Interviewer: The target is a bacterial stress-response A/B barrel domain-containing protein: MFIHSVYFWLKPALSAQDHQTFLEGIASLTEIETVAHGYWGKPAATDRPIIEKGYSYGLVLVFKDQEAHDAYQVDPVHDLFRERCSPFWNRVTIFDTVQEA

The starting antibody Fv, numbered sequentially along each chain, is: VH: QLQLQESGPGLVKPSETLTLTCTVSGGSISSWNSYWVWIRQPPGKGLEWIGHILYGKEPKYNPSLKSRVTVSVDTSKNQFSLKLNSVAATDTALYYCARLLVIKSAASIDIWGQGTLVTVSS VL: QSALTQPASVSGSPGQSITISCTGTSSDVGGLEYVSWYQQHPGKAPELMIYKVSKRPSGVSDRFSGSKSGNTASLTISGLQAEDEADYYCSSYLKGGAVVFGGGTKLTVL

Folding the sequences together gives this model.
């Protein structure tokens, strides 16, 4: 399996409308046809020094393989998400993990 | 049911500006997953993409027309518009407005206006 | 300039199957994963027949089918009928919402 984990630091003064647009956008990514499983949400209420909790939202997408992930990257819904929502964040960090056999 | 209707002059003089308006009914121009598109077809010729706008974003244009074209939105009237500057006889065409819908891993023009013929003539 | 190449015309007899090709000439057309086909009768607006290579909108006859192989997408019309005589355009979605059209193919039913 291919696991695509994305963490967004949103701009601090987004309007309510822009924030809602981002939530609709991130949810739409989980519906892309090559996504096997998709999850998104806020940082959990955990508090150890090693925990990264500075992000606004996390997104975890599970793909069958890298081919499915590559198809996601060129999907029109993904393209629309970047078009509408890329101005809303200051930072994005991505971790791509391949399951060990 | 979403419908699109073009309106504007049928005759424009050379070197003047063509202005067309598309009225959207049965849906909202601020829809988050709809590109509002202008397309033209010269008599006896093929379809040419002019440009489009995604509500709240800067419009994008065919590079061959970019220097002369402007697309804009008026949300209070639920309309989007085309301006084409400095028209010539080669701008004579049937002009369509259309919706490119992005949904369920697909992107296609699912709704077209009926088209309006614009003739550029002295 | 079009990045999609179609034959200028094709013809067939009633009841036959015909195929219209649409060949990409640039990697910017995304390997033709998001090809649509439009039918245009004289004096009418284009109508969506096929999207995402092979999917039919509701109300479109199953005589119309789409496929791709490599950089070529194909529209196949089986059981050819007189009313299928029209112009056919392929189209590809490009990143950023841009659209490119093929040059169009005139189908004649003999």
């Amino acid at each position: 399996m291919f696991i695509h984990s994305v963490y967004f630091w949103l701009k601090p003064a987004l309007s309510a409308q822009d924030h809602q647009t981002f939530l609709e956008g991130i949810a739409s990514l989980t519906e892309i046809e090559t996504v096997a499983h998709g999850y998104w949400g806020k940082p959990a209420a955990t508090d150890r020094p090693i925990i990264e909790k500075g992000y606004s939202y996390g997104l975890v997408l599970v793909f069958k393989d890298q081919e499915a992930h590559d198809a996601y990257q060129v999907d029109p819904v993904h393209d629309l998400f970047r078009e509408r929502c890329s101005p809303f964040w200051n930072r994005v960090t991505i971790f791509d993990t391949v399951q060990e056999a | 049911q979403l419908q699109l209707q073009e309106s504007g002059p049928g005759l424009v003089k050379p070197s003047e500006t063509l202005t067309l308006t598309c009225t959207v009914s049965g849906g909202s121009i601020s829809s988050w997953n709809s590109y509002w598109v202008w397309i033209r077809q010269p008599p006896g010729k093929g379809l040419e993409w002019i440009g489009h706008i995604l509500y709240g974003k800067e419009p994008k244009y065919n590079p061959s027309l970019k220097s002369r074209v402007t697309v804009s939105v008026d949300t209070s009237k639920n309309q989007f518009s085309l301006k084409l500057n400095s028209v010539a006889a080669t701008d004579t065409a049937l002009y369509y407005c259309a919706r490119l819908l992005v949904i369920k891993s697909a992107a296609s023009i699912d709704i077209w206006g009926q088209g309006t013929l614009v003739t550029v003539s002295s | 300039q079009s990045a999609l190449t179609q034959p200028a015309s094709v013809s067939g007899s009633p009841g036959q199957s015909i195929t219209i090709s649409c060949t990409g000439t640039s990697s910017d057309v995304g390997g033709l994963e998001y090809v649509s086909w439009y039918q245009q009768h004289p004096g009418k607006a284009p109508e969506l027949m096929i999207y995402k290579v092979s999917k039919r909108p509701s109300g479109v006859s199953d005589r119309f089918s789409g496929s791709k192989s490599g950089n070529t997408a194909s529209l196949t019309i089986s059981g050819l009928q007189a009313e299928d005589e029209a112009d056919y355009y392929c189209s590809s979605y490009l990143k950023g919402g841009a659209v490119v059209f093929g040059g169009g193919t005139k189908l004649t039913v003999l």

Designer: Nothing here is measured; every structure and every effect on binding is a model's prediction.

Interviewer: The first swap is VH Ser105 to His. The serine lies against target Glu33 and hydrogen-bonds to its backbone and to target Asp75. Suppose histidine were present. Would predicted binding be poorer?

Designer: Yes, poorer, so the starting design remains the incumbent, the best so far. The mutant has no reliable pose. Histidine is probably too large to make the bonds that a small hydroxyl can.

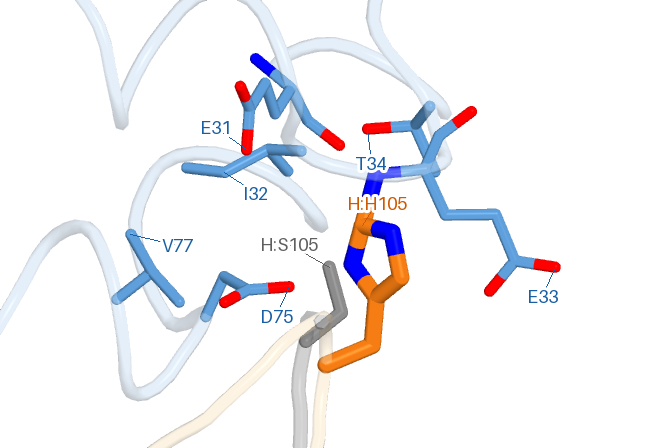
VH Ser105 to His near target Glu33 and Asp75, with the old side chain gray, the new one orange and target residues blue. Throughout, dashed lines are the polar contacts of just the one model drawn; the text follows the consensus of the predictions, so the two can differ.

Interviewer: VH Tyr55 hydrogen-bonds through its backbone to target Arg84. Rate VH Tyr55 to Asp for predicted binding: helps, hurts, or neutral?

Designer: Neutral, and tyrosine stays. The bond survives, and VH Lys57 gains contact with that arginine. An acid near arginine might seem attractive, but a backbone bond probably depends little on the side chain.

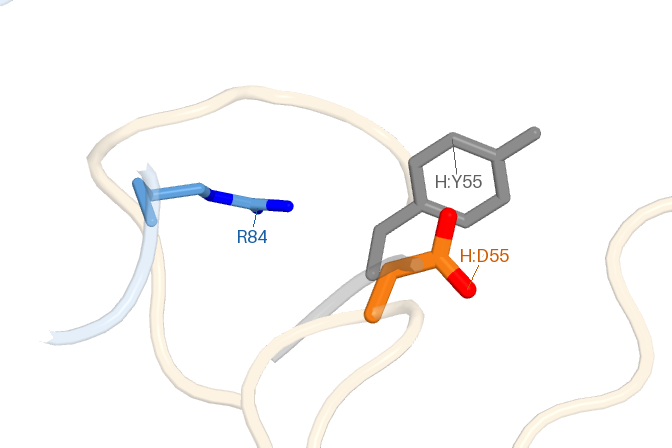
VH Tyr55 to Asp beside target Arg84.

Interviewer: VH Lys57 rests on target Glu83 and hydrogen-bonds to its backbone. How does VH Lys57 to Trp stack up against the incumbent on modelled binding?

Designer: Behind it, so the swap is dropped. Its placement is uncertain, but a rigid, bulky ring may fit poorly where a flexible lysine reaches the target's backbone.

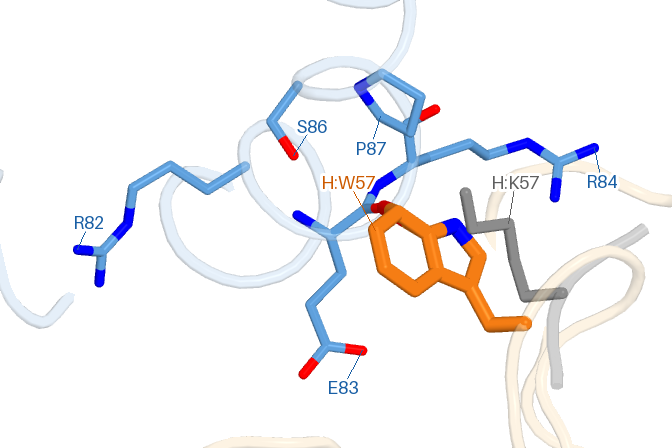
VH Lys57 to Trp near target Glu83, Arg84 and Pro87.

Interviewer: Suppose VH Ser105 to Phe were present, removing the hydroxyl that links target Glu33 and Asp75. Would you expect a poorer binder?

Designer: Yes, a far poorer one, with no dependable pose. Serine stays. As with histidine, a ring likely crowds this polar spot, and this ring cannot replace either hydrogen bond.

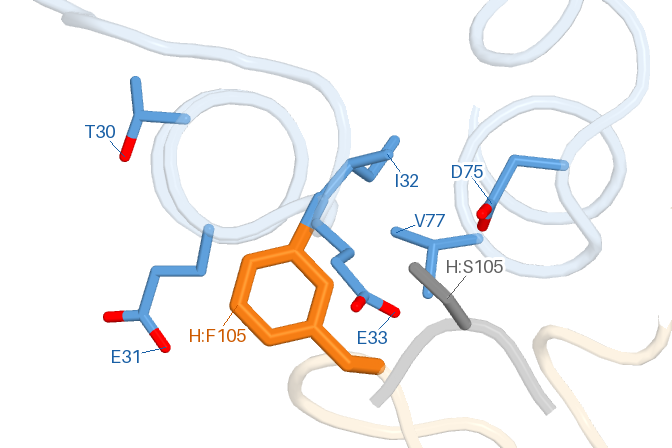
VH Ser105 to Phe near target Ile32, Glu33 and Asp75.

Interviewer: VH Ala107 sits against target Pro76. Does VH Ala107 to Gly help predicted binding, hurt it, or neither?

Designer: It hurts greatly, and alanine is kept. The new contacts cannot be read with confidence. Glycine removes the methyl group that meets the proline, and may also loosen the CDR-H3 loop.

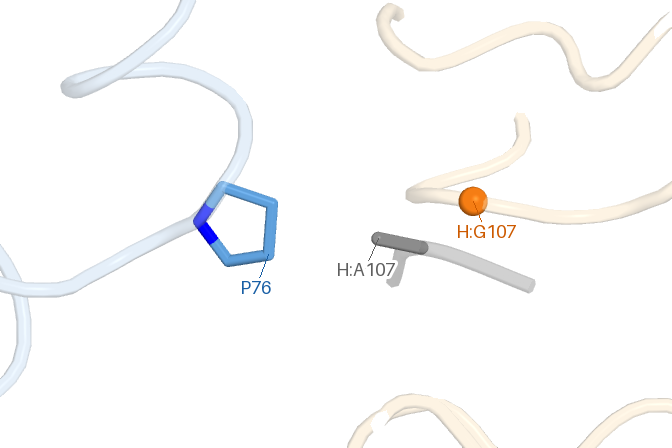
VH Ala107 to Gly beside target Pro76.

Interviewer: VH Leu54 nestles against Leu80, Glu83 and Arg84 on a target helix. How does VH Leu54 to Asp compare with the incumbent on computed binding?

Designer: Far behind it, so leucine remains. No trustworthy pose emerges. My inference is that aspartate gives up hydrophobic packing while bringing a negative charge close to target Glu83.

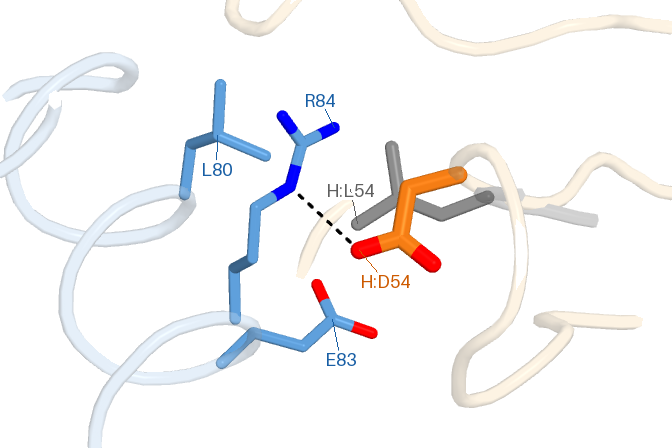
VH Leu54 to Asp with target Leu80, Glu83 and Arg84.

Interviewer: The next mutant combines VH Trp32 to Asp, VH Tyr35 to His and VL Tyr34 to Lys. The tryptophan covers target Gly25, Ser28, Leu80 and Arg84, with a backbone bond to that arginine. VH Tyr35 touches target Leu80, and VL Tyr34 touches target Pro76. Would predicted binding be poorer with all three?

Designer: Yes, much poorer, and none is kept. The model cannot place this mutant reliably. Trading large aromatics for charged or polar groups probably strips away packing, though no single swap can be blamed.

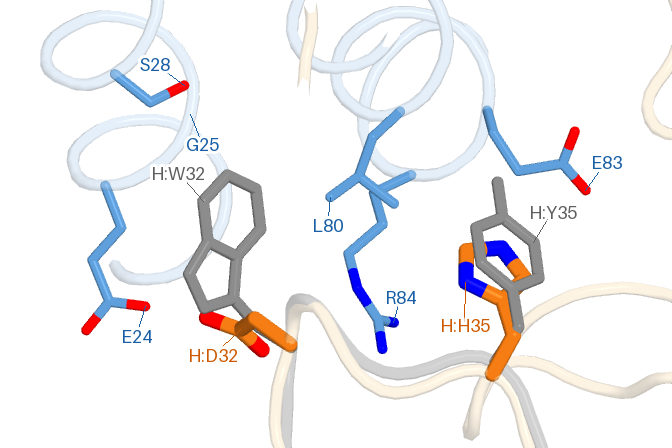
VH Trp32 to Asp and VH Tyr35 to His, laid onto the earlier design's pose, near target Gly25, Leu80 and Arg84.

Interviewer: Take VH Trp32 to Met, VH Ser105 to Tyr and VL Lys52 to Tyr. The tryptophan and serine have the contacts already described, and the lysine forms a salt bridge with target Glu33. Rate the set: helps, hurts, or neutral?

Designer: It hurts predicted binding badly, and the incumbent stands. The pose is unresolved. Another ring at VH 105 is a plausible cause, but the lost salt bridge and tryptophan could matter too.

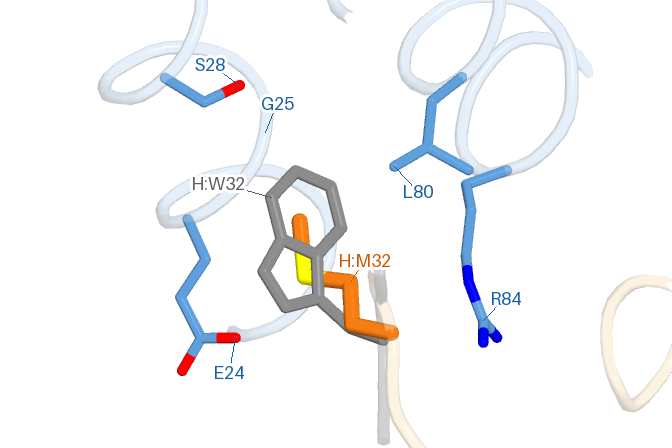
VH Trp32 to Met near target Gly25, Ser28, Leu80 and Arg84.

Interviewer: VL Ala98, in CDR-L3, makes no lasting contact with the target. How does VL Ala98 to Leu stack up on predicted binding?

Designer: Ahead, and it becomes the incumbent. Leucine has no consistent target contact either, but VH Tyr35 now leans on target Glu83. The larger side chain may adjust neighbouring loops, though its own contacts don't explain the gain.

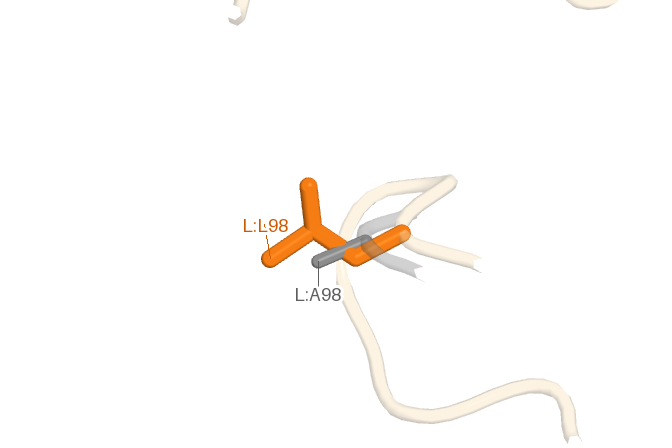
VL Ala98 to Leu, with no target residue close enough to draw.

Interviewer: Suppose VH Tyr55 to Met were added, at the residue whose backbone bonds to target Arg84. Would modelled binding be poorer?

Designer: No, about as good as before, and the swap is not adopted. Methionine keeps the bond, as aspartate does, again suggesting that the main chain does the work.

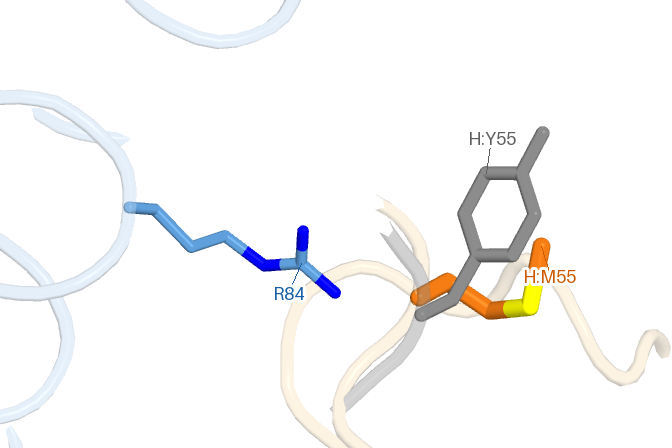
VH Tyr55 to Met beside target Arg84.

Interviewer: Now come VH Tyr35 to His, VH Lys57 to Arg and VH Ser105 to Ile. The tyrosine touches target Leu80 and Glu83 and hydrogen-bonds to the latter. The lysine holds that glutamate's backbone, and the serine links target Glu33 and Asp75. Helpful, harmful, or neutral?

Designer: Very harmful to predicted binding, so all are discarded. There is no firm pose to inspect. Isoleucine cannot supply serine's hydroxyl, and the other swaps may disturb the hold on target Glu83, but their effects cannot be separated.

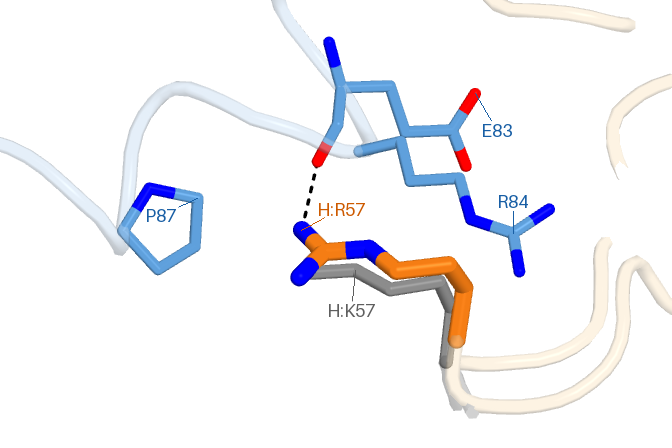
VH Lys57 to Arg near target Glu83, Arg84 and Pro87.

Interviewer: Consider VH Trp32 to Glu, VH Val102 to Leu and VH Ala106 to Val. The tryptophan spans target Gly25, Ser28, Leu80 and Arg84. VH Val102 fits against target Pro76, Val77 and Leu80, while the alanine only grazes that proline. Where does this mutant stand on expected binding?

Designer: Far behind the incumbent, which carries on. The binding geometry is uncertain. An acid at VH 32 may suit the partly hydrophobic surface poorly, or the larger CDR-H3 residues may crowd the proline.

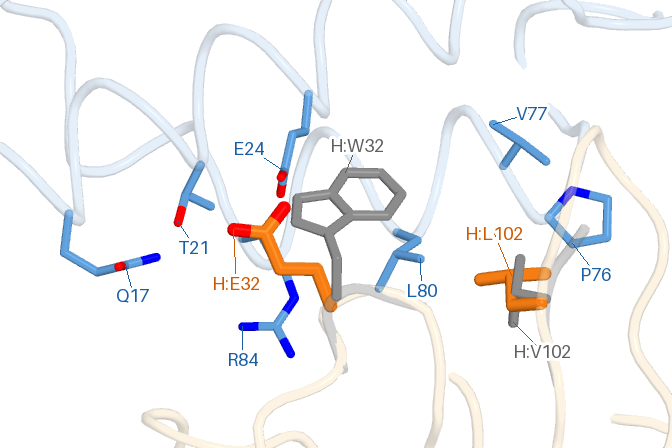
VH Trp32 to Glu and VH Val102 to Leu, laid onto the earlier design's pose, near target Glu24, Pro76, Val77 and Leu80.

Interviewer: Suppose VH Trp32 to Tyr, VH Lys57 to Ile and VH Ala106 to Ser were present. The tryptophan covers that same helical surface, the lysine bonds to target Glu83's backbone, and the alanine brushes target Pro76. Would you expect a poorer binder?

Designer: No, a far better one is predicted, and all three enter the incumbent. VH Tyr32 keeps target Gly25, Leu80 and Arg84, including the backbone bond, and trades Ser28 for Thr21 and Glu24. VH Ile57 touches target Glu83 without the hydrogen bond, and VH Ser106 still only brushes the proline. Tyrosine's reach along the helix may explain the gain, but no swap is isolated.

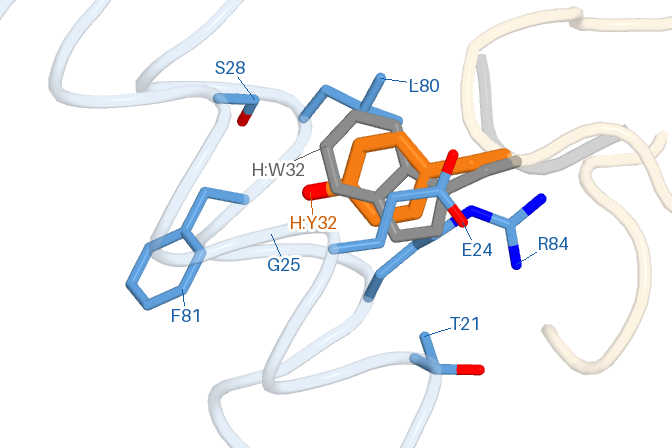
VH Trp32 to Tyr among target Thr21, Glu24, Gly25, Leu80 and Arg84.

Interviewer: VL Tyr34 rests on target Pro76, and VL Gly97 skims target Asp79 and Glu83. Rate VL Tyr34 to Asp with VL Gly97 to Arg: helps, hurts, or neutral?

Designer: The pair hurts computed binding and is left out. Aspartate hardly reaches the proline, and arginine finds no stable partner despite the nearby acids. VH Tyr35 also loses its packing on target Glu83, and VL Gly96 its backbone bond to target Asp79. The missing ring, a reshaped CDR-L3, or both could be responsible.

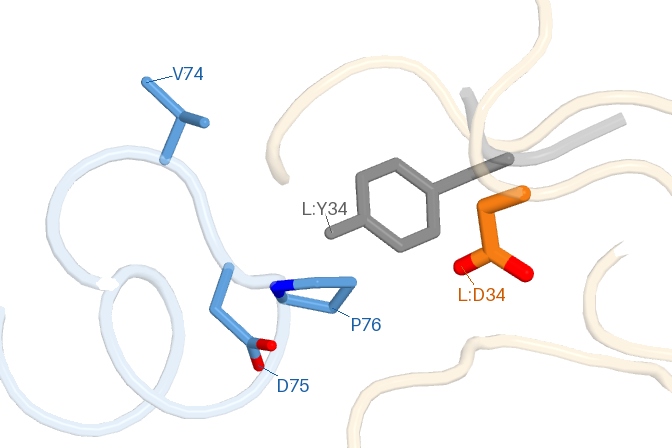
VL Tyr34 to Asp near target Val74, Asp75 and Pro76.

Interviewer: In this incumbent, VH Tyr55 still makes its backbone bond to target Arg84. How does VH Tyr55 to Met stack up here on predicted binding?

Designer: Roughly level, so tyrosine stays. Methionine now makes only glancing contact with the arginine, while VH Ser30 gains a backbone bond to it, which may compensate.

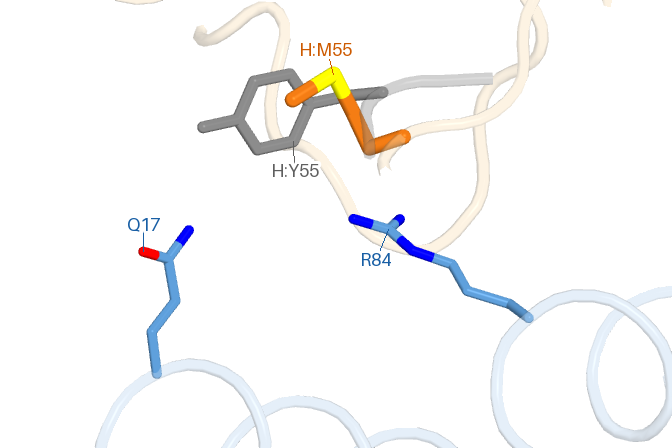
VH Tyr55 to Met with target Gln17 and Arg84.

Interviewer: VH Ile57 lies against target Glu83, and VL Pro57 has no persistent target contact. Suppose VH Ile57 to Thr and VL Pro57 to Ala were present. Would predicted binding be poorer?

Designer: No, better, and both are kept. Threonine retains the glutamate contact, while target Arg84 gains a backbone bond from VH Ser30 and packing from VH Tyr55. A smaller, polar residue may sit more comfortably beside the acid, but the VL swap could contribute indirectly.

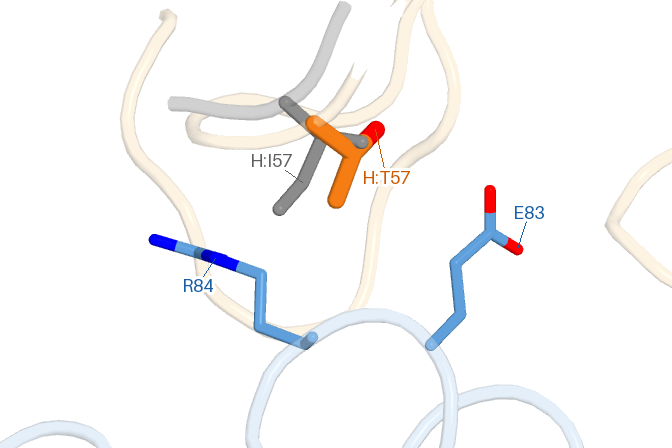
VH Ile57 to Thr beside target Glu83 and Arg84.

Interviewer: Which design comes out best overall?

Designer: The one carrying VH Tyr32, Thr57 and Ser106 with VL Ala57 and Leu98. It is predicted to bind far better than the start, with a confidently modelled interface: VH: QLQLQESGPGLVKPSETLTLTCTVSGGSISSYNSYWVWIRQPPGKGLEWIGHILYGTEPKYNPSLKSRVTVSVDTSKNQFSLKLNSVAATDTALYYCARLLVIKSSASIDIWGQGTLVTVSS VL: QSALTQPASVSGSPGQSITISCTGTSSDVGGLEYVSWYQQHPGKAPELMIYKVSKRASGVSDRFSGSKSGNTASLTISGLQAEDEADYYCSSYLKGGLVVFGGGTKLTVL

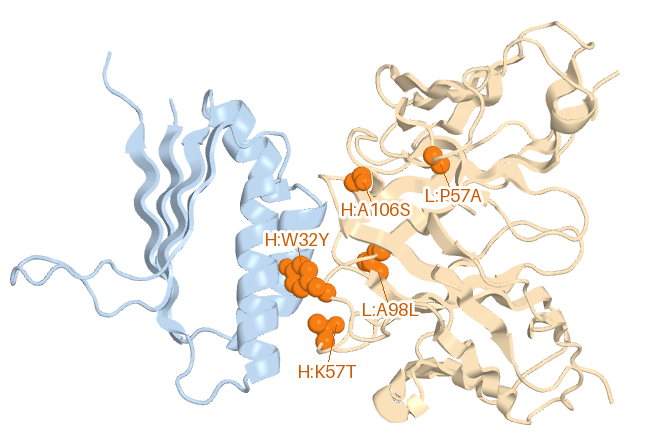
The whole final complex, with the target pale blue, the binder pale orange and side chains that differ from the start as orange spheres.

Interviewer: What does this target want from a binder?

Designer: The predictions favor aromatic and hydrophobic cover for its helical face. Target Leu80 is met by VH Tyr32, Tyr35, Leu54 and Val102. Target Pro76 is surrounded by VH Val102 and Ala107 and by VL Tyr34 and Tyr93. Single swaps support the leucine at VH 54 and the alanine at VH 107; the case for the others rests on combined swaps or contacts alone.

Around that core, they favor well-placed polar groups. The small hydroxyl of VH Ser105 links target Glu33 and Asp75. VL Lys52 and VH Lys60 form salt bridges with target Glu33 and Glu83 respectively, and VL Tyr93 and Gly96 bond to target Asp79. Target Arg84 takes its hydrogen bonds from the VH backbone, which may be why VH 55 tolerates different side chains. The best design also has a compact threonine at VH 57 and benefits from leucine at VL 98, outside direct contact.

They disfavor bulk at VH 105, tryptophan at VH 57, aspartate at VH 54 and glycine at VH 107. Less certainly, they also argue against replacing the aromatics at VH 32 and VL 34 with charged residues.